# Substitutions in a minibinder against the mannitol-specific EIIA protein

The starting design was a 64-residue minibinder that laid a strand and parts of two helices against the mannitol-specific EIIA component of the bacterial phosphotransferase system. All structures and binding outcomes described here were computed, not measured.

Target sequence: MITELLTEERIAVVDDVSDWQSAIALAVAPLIADGTVRESYLQAIIESTFSNGPYYVLAPGIAMPHARPETGVNQNGLAFLLVKNGVNFPDQADPVKLHFLLAARDPHQHIALITQLSELFCSETDLDALFNANDVAEVLKVISRY

Starting design: MSPIDKFVEFLKKNAKEVDFRLANGGFRVEVWVIRRSGSRMLLFPFEKDNAKEYAKAIREKLAQ

Computed backbone of the complex, before any changes:
């Protein structure tokens, strides 16, 4: 259940960020702070983005930043960042607003997390509610149904 | 049920079409889903040494 992983402490809503690196850093910060991932995981996502482009952009305005688990994942984790005004990622026409920071310990957990998120991702009504959320409470209201 | 089985069940229920693509020299497999609304979403930007094996398993189970 994504509700069990996406606790209030792992949800952030901001108006703007400086750049896509700052968006990822802000999204992952709670997971670094509690030891779910190491700081090297943030660096790996940034490096992979430079090397491979933002392969984790799933649809216009939605990204699922992640890297290989051996780069710094200690436990399964999920964090969420809404950037209300969006932030530009390399090679993307649309600014990204929804950031689902994914940390999976292994490939089976990776698939399990994606399967849970897929229910949300295929609800255009719930995604629209996330795009239009104003604060953490409104995000939690959507997430709590999953 | 295994995580792969759950994902395949999800795809059978919700996807109009599923498209598999190789990226990053074959080290990444992308699972693209055409939703029943007609919109397109990447669900599985998978980076692993055995990504092809997971893609094969998913594709085989979808064909069943």
């Amino acid at each position: 259940m994504i509700t069990e992983l996406l606790t209030e402490e792992r949800i952030a809503v901001v108006d703007d960020v400086s750049d896509w690196q700052s968006a990822i850093a802000l999204a992952v910060a709670p997971l670094i702070a509690d030891g779910t991932v190491r700081e090297s995981y943030l660096q790996a996502i940034i490096e992979s983005t430079f090397s491979n482009g933002p392969y984790y952009v799933l649809a216009p305005g939605i990204a699922m930043p992640h890297a290989r688990p051996e780069t710094g994942v200690n436990q399964n984790g999920l964090a969420f960042l809404l950037v209300k005004n969006g932030v530009n990622f390399p090679d993307q026409a649309d600014p990204v607003k929804l950031h689902f920071l994914l940390a999976a310990r292994d490939p089976h957990q990776h698939i399990a997390l994606i399967t849970q998120l897929s229910e949300l991702f295929c609800s255009e009504t719930d995604l629209d509610a996330l795009f239009n959320a104003n604060d953490v409470a409104e995000v939690l209201k959507v997430i709590s149904r999953y | 049920m295994s995580p792969i089985d759950k994902f395949v069940e999800f795809l059978k229920k919700n996807a109009k079409e599923v498209d598999f693509r190789l990226a990053n020299g074959g080290f990444r497999v992308e699972v693209w889903v055409i939703r029943r609304s007609g919109s397109r979403m990447l669900l599985f930007p998978f980076e692993k040494d055995n990504a092809k094996e997971y893609a094969k398993a998913i594709r085989e189970k979808l064909a069943q």

The binder's third strand ran through the interface, with Leu42 pairing backbone to backbone with target Leu58. Along it, Met41, Leu43, Phe44, Pro45 and Phe46 covered a largely hydrophobic surface stretching from target Phe121 to Pro107. Pro3, Ile4, Phe7 and Phe10 of the binder's first helix lay along the target helix from His108 to Cys122. At the edges, binder Arg35, Lys48 and Asp49 formed salt bridges with target Glu124, Glu70 and Arg68, respectively. Each variant was made from the current lead, initially this design, and compared with it.

1. S39R replaced a third-strand serine that hydrogen-bonded to target Glu124. The model suggested that it left affinity about where it was, and it was not kept. The arginine formed a salt bridge with Glu124, but binder Phe44 and Pro45 lost some packing, which may have offset that.

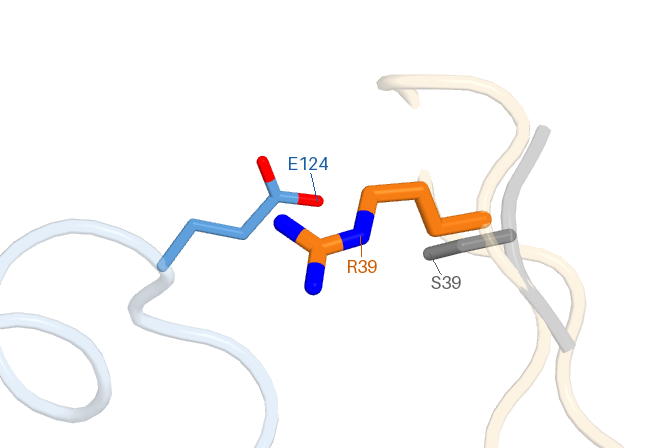
S39R beside target Glu124, with the old side chain in gray, the new one in orange and the target in blue. Throughout, dashed lines are the polar contacts of just the one model drawn; the text goes by what most predictions agree on, which may be fewer bonds.

2. F46L changed a third-strand phenylalanine resting on target Pro107 and His110. The predicted outcome against the current lead was a wash, so the starting design stayed. Leucine held on to His110 but no longer packed against Pro107.

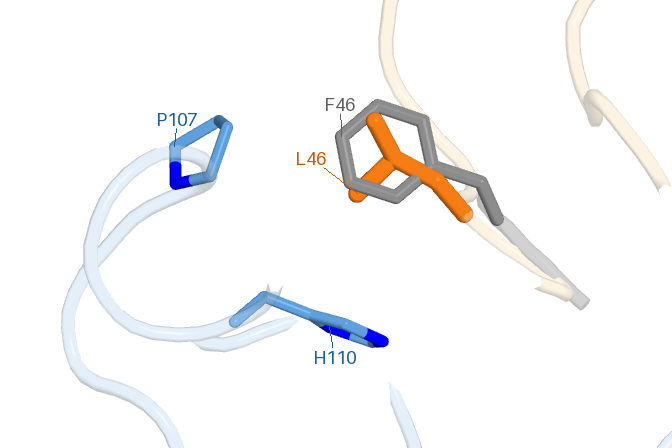
F46L with target Pro107 and His110.

3. K48S shortened the third-strand lysine that paired with target Glu70 and lay against Pro107. Tighter binding was computed, and this variant became the current lead. The serine only grazed target Arg68, so new contacts do not explain the gain; removing a positive charge near that arginine may have helped.

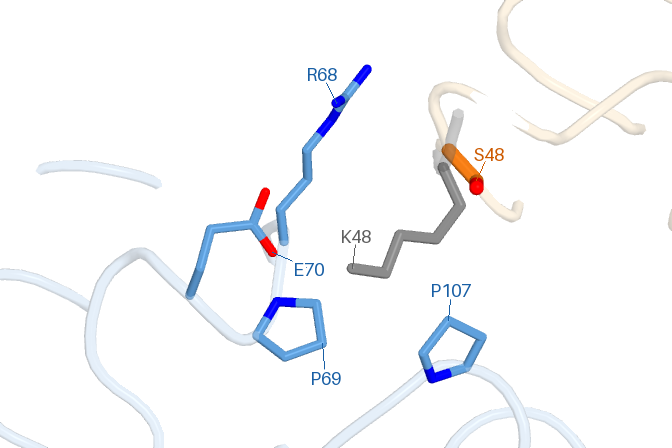
K48S with target Arg68, Pro69, Glu70 and Pro107.

4. F7Q/L42F altered both the first-helix phenylalanine on target Thr115 and the strand leucine paired with target Leu58. The model put affinity far lower than before, and the pair was dropped. The binder could not be placed reliably, leaving no contacts to interpret and no way to divide the blame.

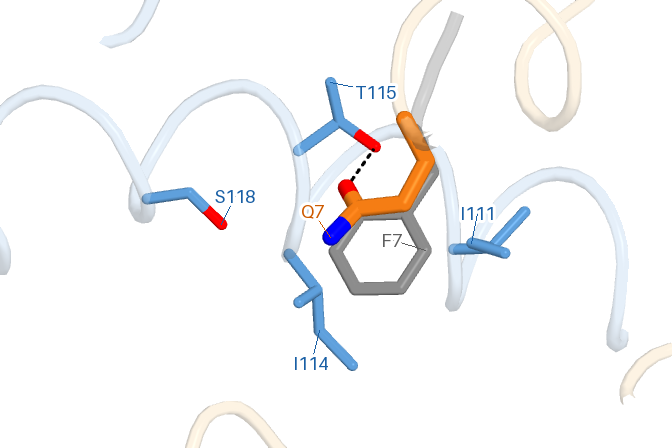
F7Q with target Ile111, Ile114, Thr115 and Ser118.

5. S39R/F44L changed the serine bonded to target Glu124 and a strand phenylalanine lying on target Ile111 and Ile114. The predicted outcome was a gain, and both substitutions were carried forward. Arg39 made its salt bridge, while Leu44 packed against Ile114. Since S39R alone had been neutral, the leucine is the likelier contributor, although it was never tested by itself.

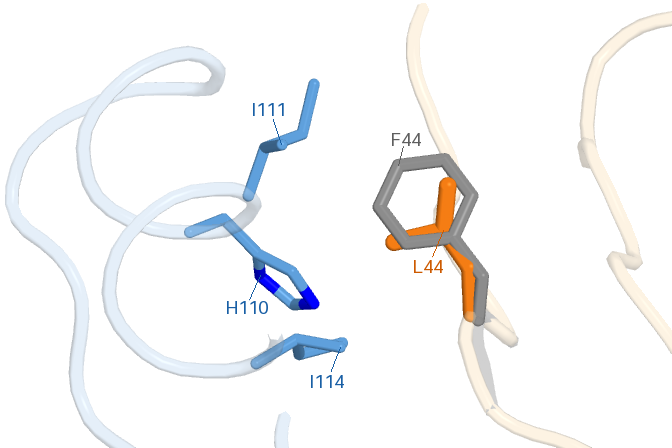
F44L with target His110, Ile111 and Ile114.

6. F46L was tried on the new lead, where the phenylalanine still touched target Pro107 and His110. Much tighter binding was computed, and the variant became the current lead. Leu46 kept both contacts and added target Ile111, and the backbone of binder Pro45 gained a hydrogen bond to His110. The same substitution had been neutral earlier, so context mattered. Perhaps having leucine at both 44 and 46 let the strand settle closer to the target helix.

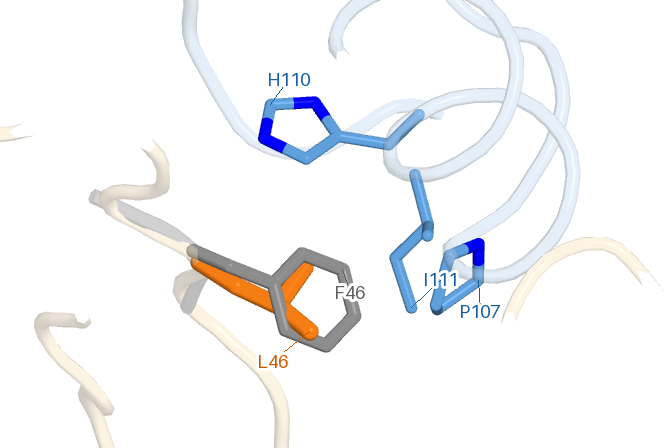
F46L with target Pro107, His110 and Ile111.

7. R39S/M41I exchanged the arginine paired with target Glu124 and a strand methionine on target Leu58 and Phe121. Modelled affinity stayed about the same, and the lead was unchanged. Ser39 hydrogen-bonded to Glu124, and Ile41 covered the methionine's partners plus target Ala59, so each apparently did a similar job to its predecessor.

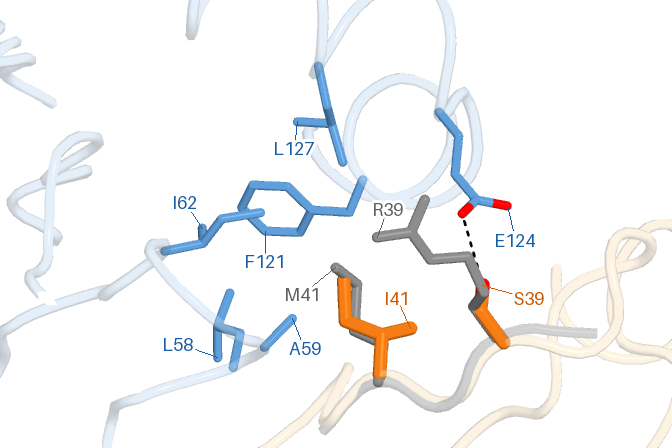
R39S/M41I with target residues including Leu58, Ala59, Phe121 and Glu124.

8. E47K reversed the charge of a third-strand glutamate just within reach of target Arg68. Against the current lead the prediction was a loss, and the glutamate stayed. The lysine hydrogen-bonded to the target's Ser48, while binder Ser37 lost its packing on target Glu124. Repulsion from Arg68 is a plausible cause, consistent with K48S.

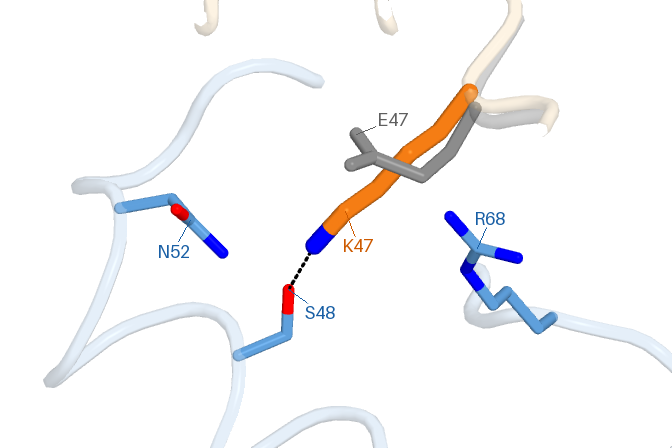
E47K with target Ser48, Asn52 and Arg68.

9. P45N/S48W replaced the strand proline seated on target Leu58, Met64 and His66, along with the serine that brushed target Arg68 and Pro107. Computed binding was much weaker, and neither was kept. Asn45 bonded to the backbone of target Tyr55 but gave up Leu58, Met64 and the hydrogen bond to target His110, and both flanking leucines lost contacts. Trp48 lay on target Pro69 and Pro107. The middle of the strand seems to have been unseated, though either substitution could have contributed.

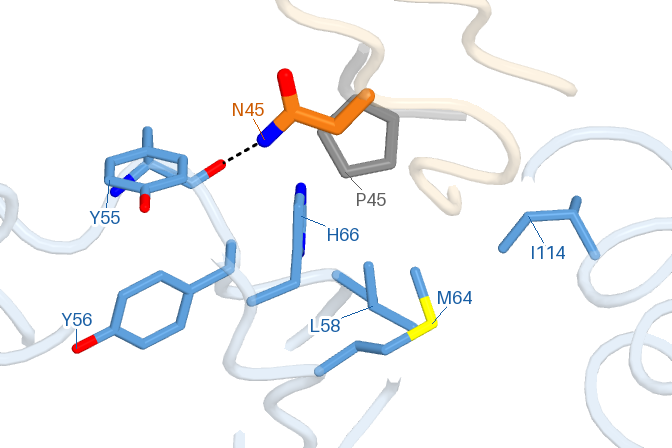
P45N with target residues including Tyr55, Leu58, Met64 and His66.

10. Y54Q changed a second-helix tyrosine that leaned on target Pro107 and Ile111. The model suggested lower affinity, so the tyrosine was retained. Glutamine scarcely reached either residue, and a new salt bridge from binder Glu47 to target Arg68 apparently could not make up for the ring's packing.

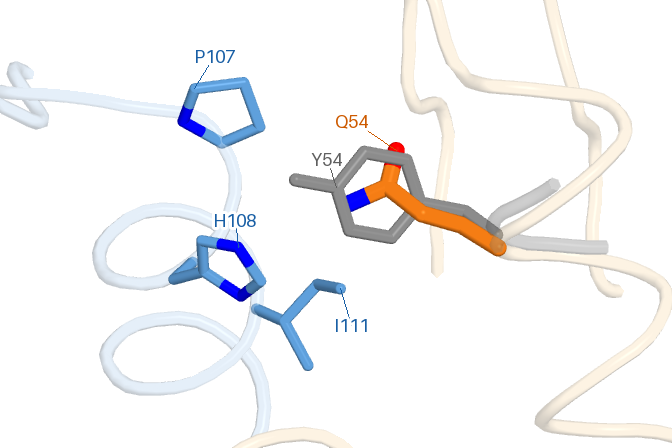
Y54Q with target Pro107, His108 and Ile111.

11. I4V trimmed a first-helix isoleucine that by now only skimmed target His108 and Ile111. The predicted result was a wash, and the lead stood. Valine still grazed Ile111, suggesting that there was little to lose at this peripheral position.

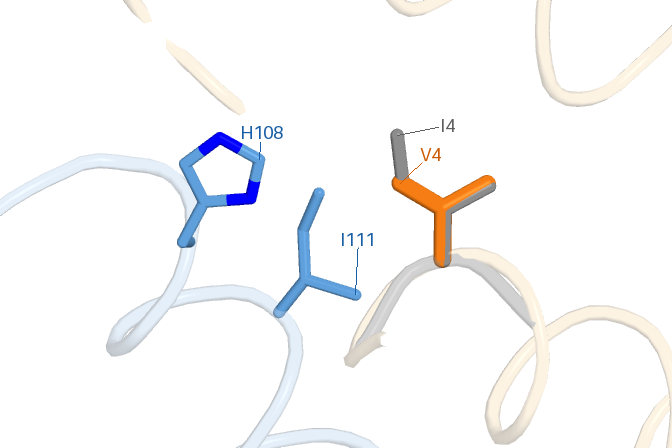
I4V with target His108 and Ile111.

12. P45V altered only the proline on target Leu58, Met64 and His66. Weaker binding was computed, and the proline stayed. Valine preserved the backbone hydrogen bonds to target His66 and His110, but its side chain moved to target Tyr55, and binder Met41 came off Leu58. Both replacements for proline thus abandoned Leu58 and Met64, which suggests that the ring's fit matters beyond the backbone bonds.

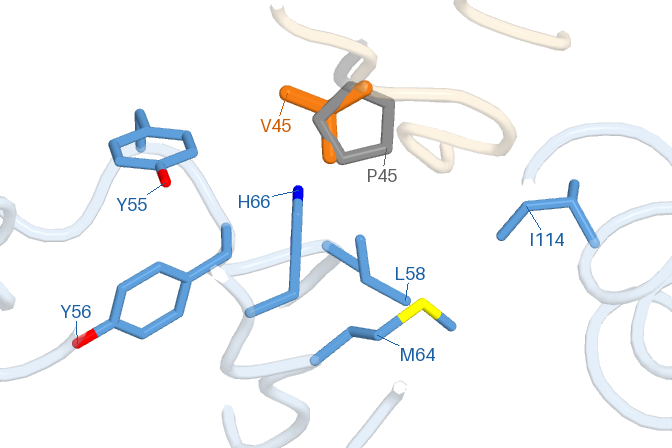
P45V with target residues including Tyr55, Leu58, Met64 and His66.

13. F27Y/L44F added a hydroxyl to a second-strand phenylalanine at the fringe of target Arg68 and replaced the leucine on target Ile111 and Ile114. Modelled affinity fell far below that of the current lead, which stayed. Both new residues kept the same partners, and contacts elsewhere shifted only modestly, leaving the size of the loss unexplained. A preference for leucine at 44 would agree with variant 5, but Tyr27 cannot be excluded as a cause.

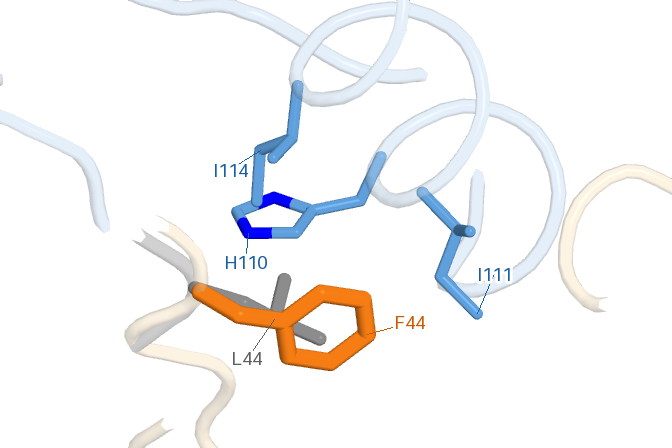
L44F with target His110, Ile111 and Ile114.

14. R35K/L42V changed the second-strand arginine that engaged target Glu124, Cys122 and the Phe121 backbone, plus the leucine paired with target Leu58. The predicted outcome was about even, and the pair was not adopted. Lys35 and Val42 reproduced all these contacts, probably because lysine retains the charge and the strand pairing relies on main-chain atoms.

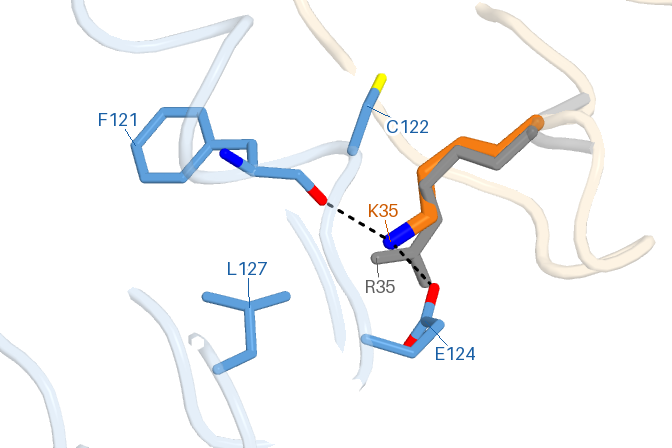
R35K with target Phe121, Cys122, Glu124 and Leu127.

15. L43T replaced a strand leucine nestled against target Ser118 and Phe121. Computed binding was far weaker, and the leucine was kept. Threonine made only glancing contact with target Leu58, while binder Ser37 lost target Glu124 and binder Met41 lost Leu58. Leu43 probably anchors this end of the strand in a way that a shorter, more polar side chain cannot.

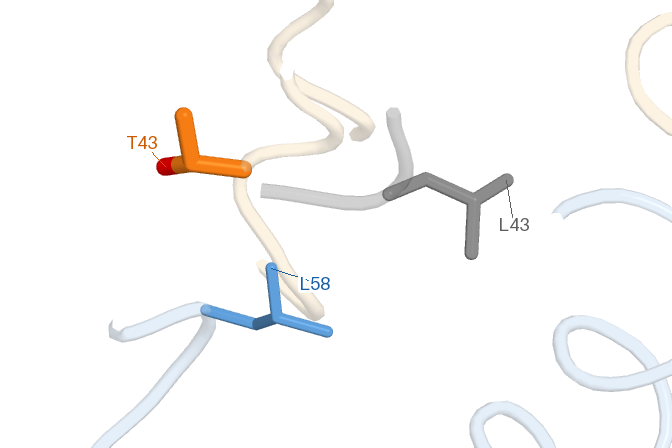
L43T near target Leu58, with the old binder laid onto the new pose.

16. E47D shortened the strand glutamate at the edge of target Arg68. The model left affinity essentially where it was, and the lead did not change. Aspartate lightly touched target Tyr55 and Arg68. Taken with E47K, this suggests that charge matters more here than length.

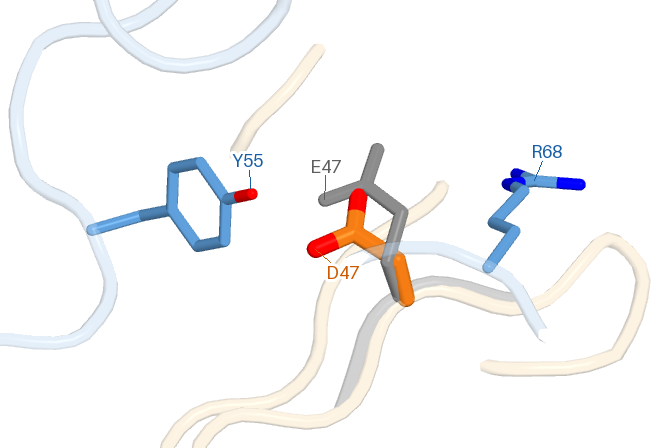
E47D with target Tyr55 and Arg68.

17. P3N/L42F changed the first-helix proline on target His108, Ile111 and Ala112, and the leucine paired with target Leu58. The prediction was a large loss, and the variant was set aside. Asn3 bonded to the His108 backbone and kept Ala112 but lost Ile111, as did binder Leu44. Phe42 maintained the pairing. Both variants containing L42F fared badly, which casts suspicion on the bulky ring, but each also put a polar residue into the first helix.

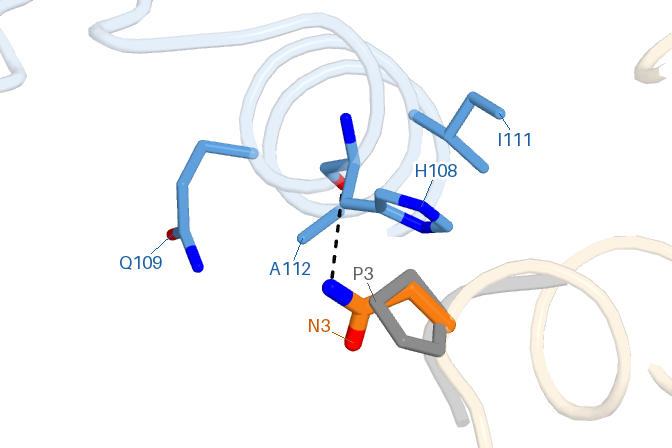
P3N with target His108, Gln109, Ile111 and Ala112.

18. K6R exchanged a first-helix lysine that hardly reached target Thr115. Computed binding was about the same, and the lysine stayed. Arginine made equally slight contact, as might be expected of a conservative change at the rim.

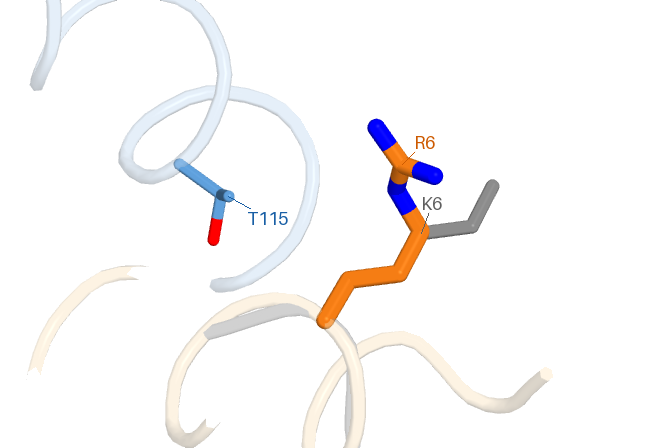
K6R with target Thr115.

The best design overall was variant 6, carrying S39R/F44L/F46L/K48S. It was predicted to bind far better than the start, with a confidently modelled interface.

Final design: MSPIDKFVEFLKKNAKEVDFRLANGGFRVEVWVIRRSGRRMLLLPLESDNAKEYAKAIREKLAQ

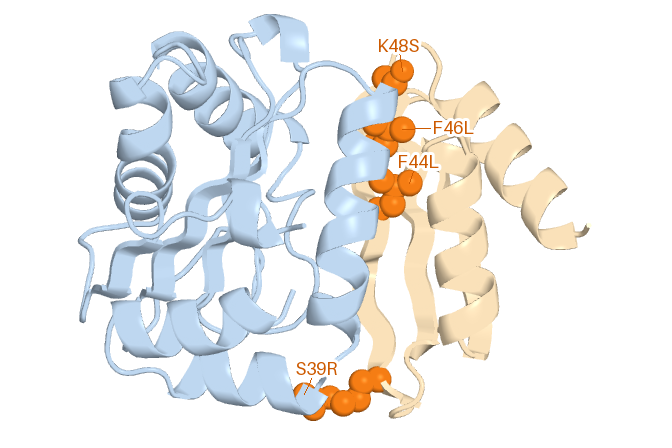
The final complex, with the target in pale blue, the binder in pale orange and the side chains that differ from the start as orange spheres.

The predictions favor a binder whose strand hydrogen-bonds through its backbone to target Leu58, His66 and His110 and carries a closely fitting hydrophobic run. That means Leu43 on target Ser118 and Phe121, Pro45 on target Leu58 and Met64, and leucines together at 44 and 46, in preference to phenylalanines, around target Ile111. Binder Tyr54 supports this core. Pro3, Phe7 and Phe10 cover the target helix, although their individual contributions were not isolated.

The edges appear more tolerant: near target Glu124, the model accepted arginine or lysine at binder position 35 and arginine or serine at 39. Near target Arg68, it favored an acidic residue at 47 and serine at 48 over lysine at either. The predictions argue against polar replacements for Leu43 or Tyr54, against giving up Pro45 and, less certainly, against an aromatic ring at 42.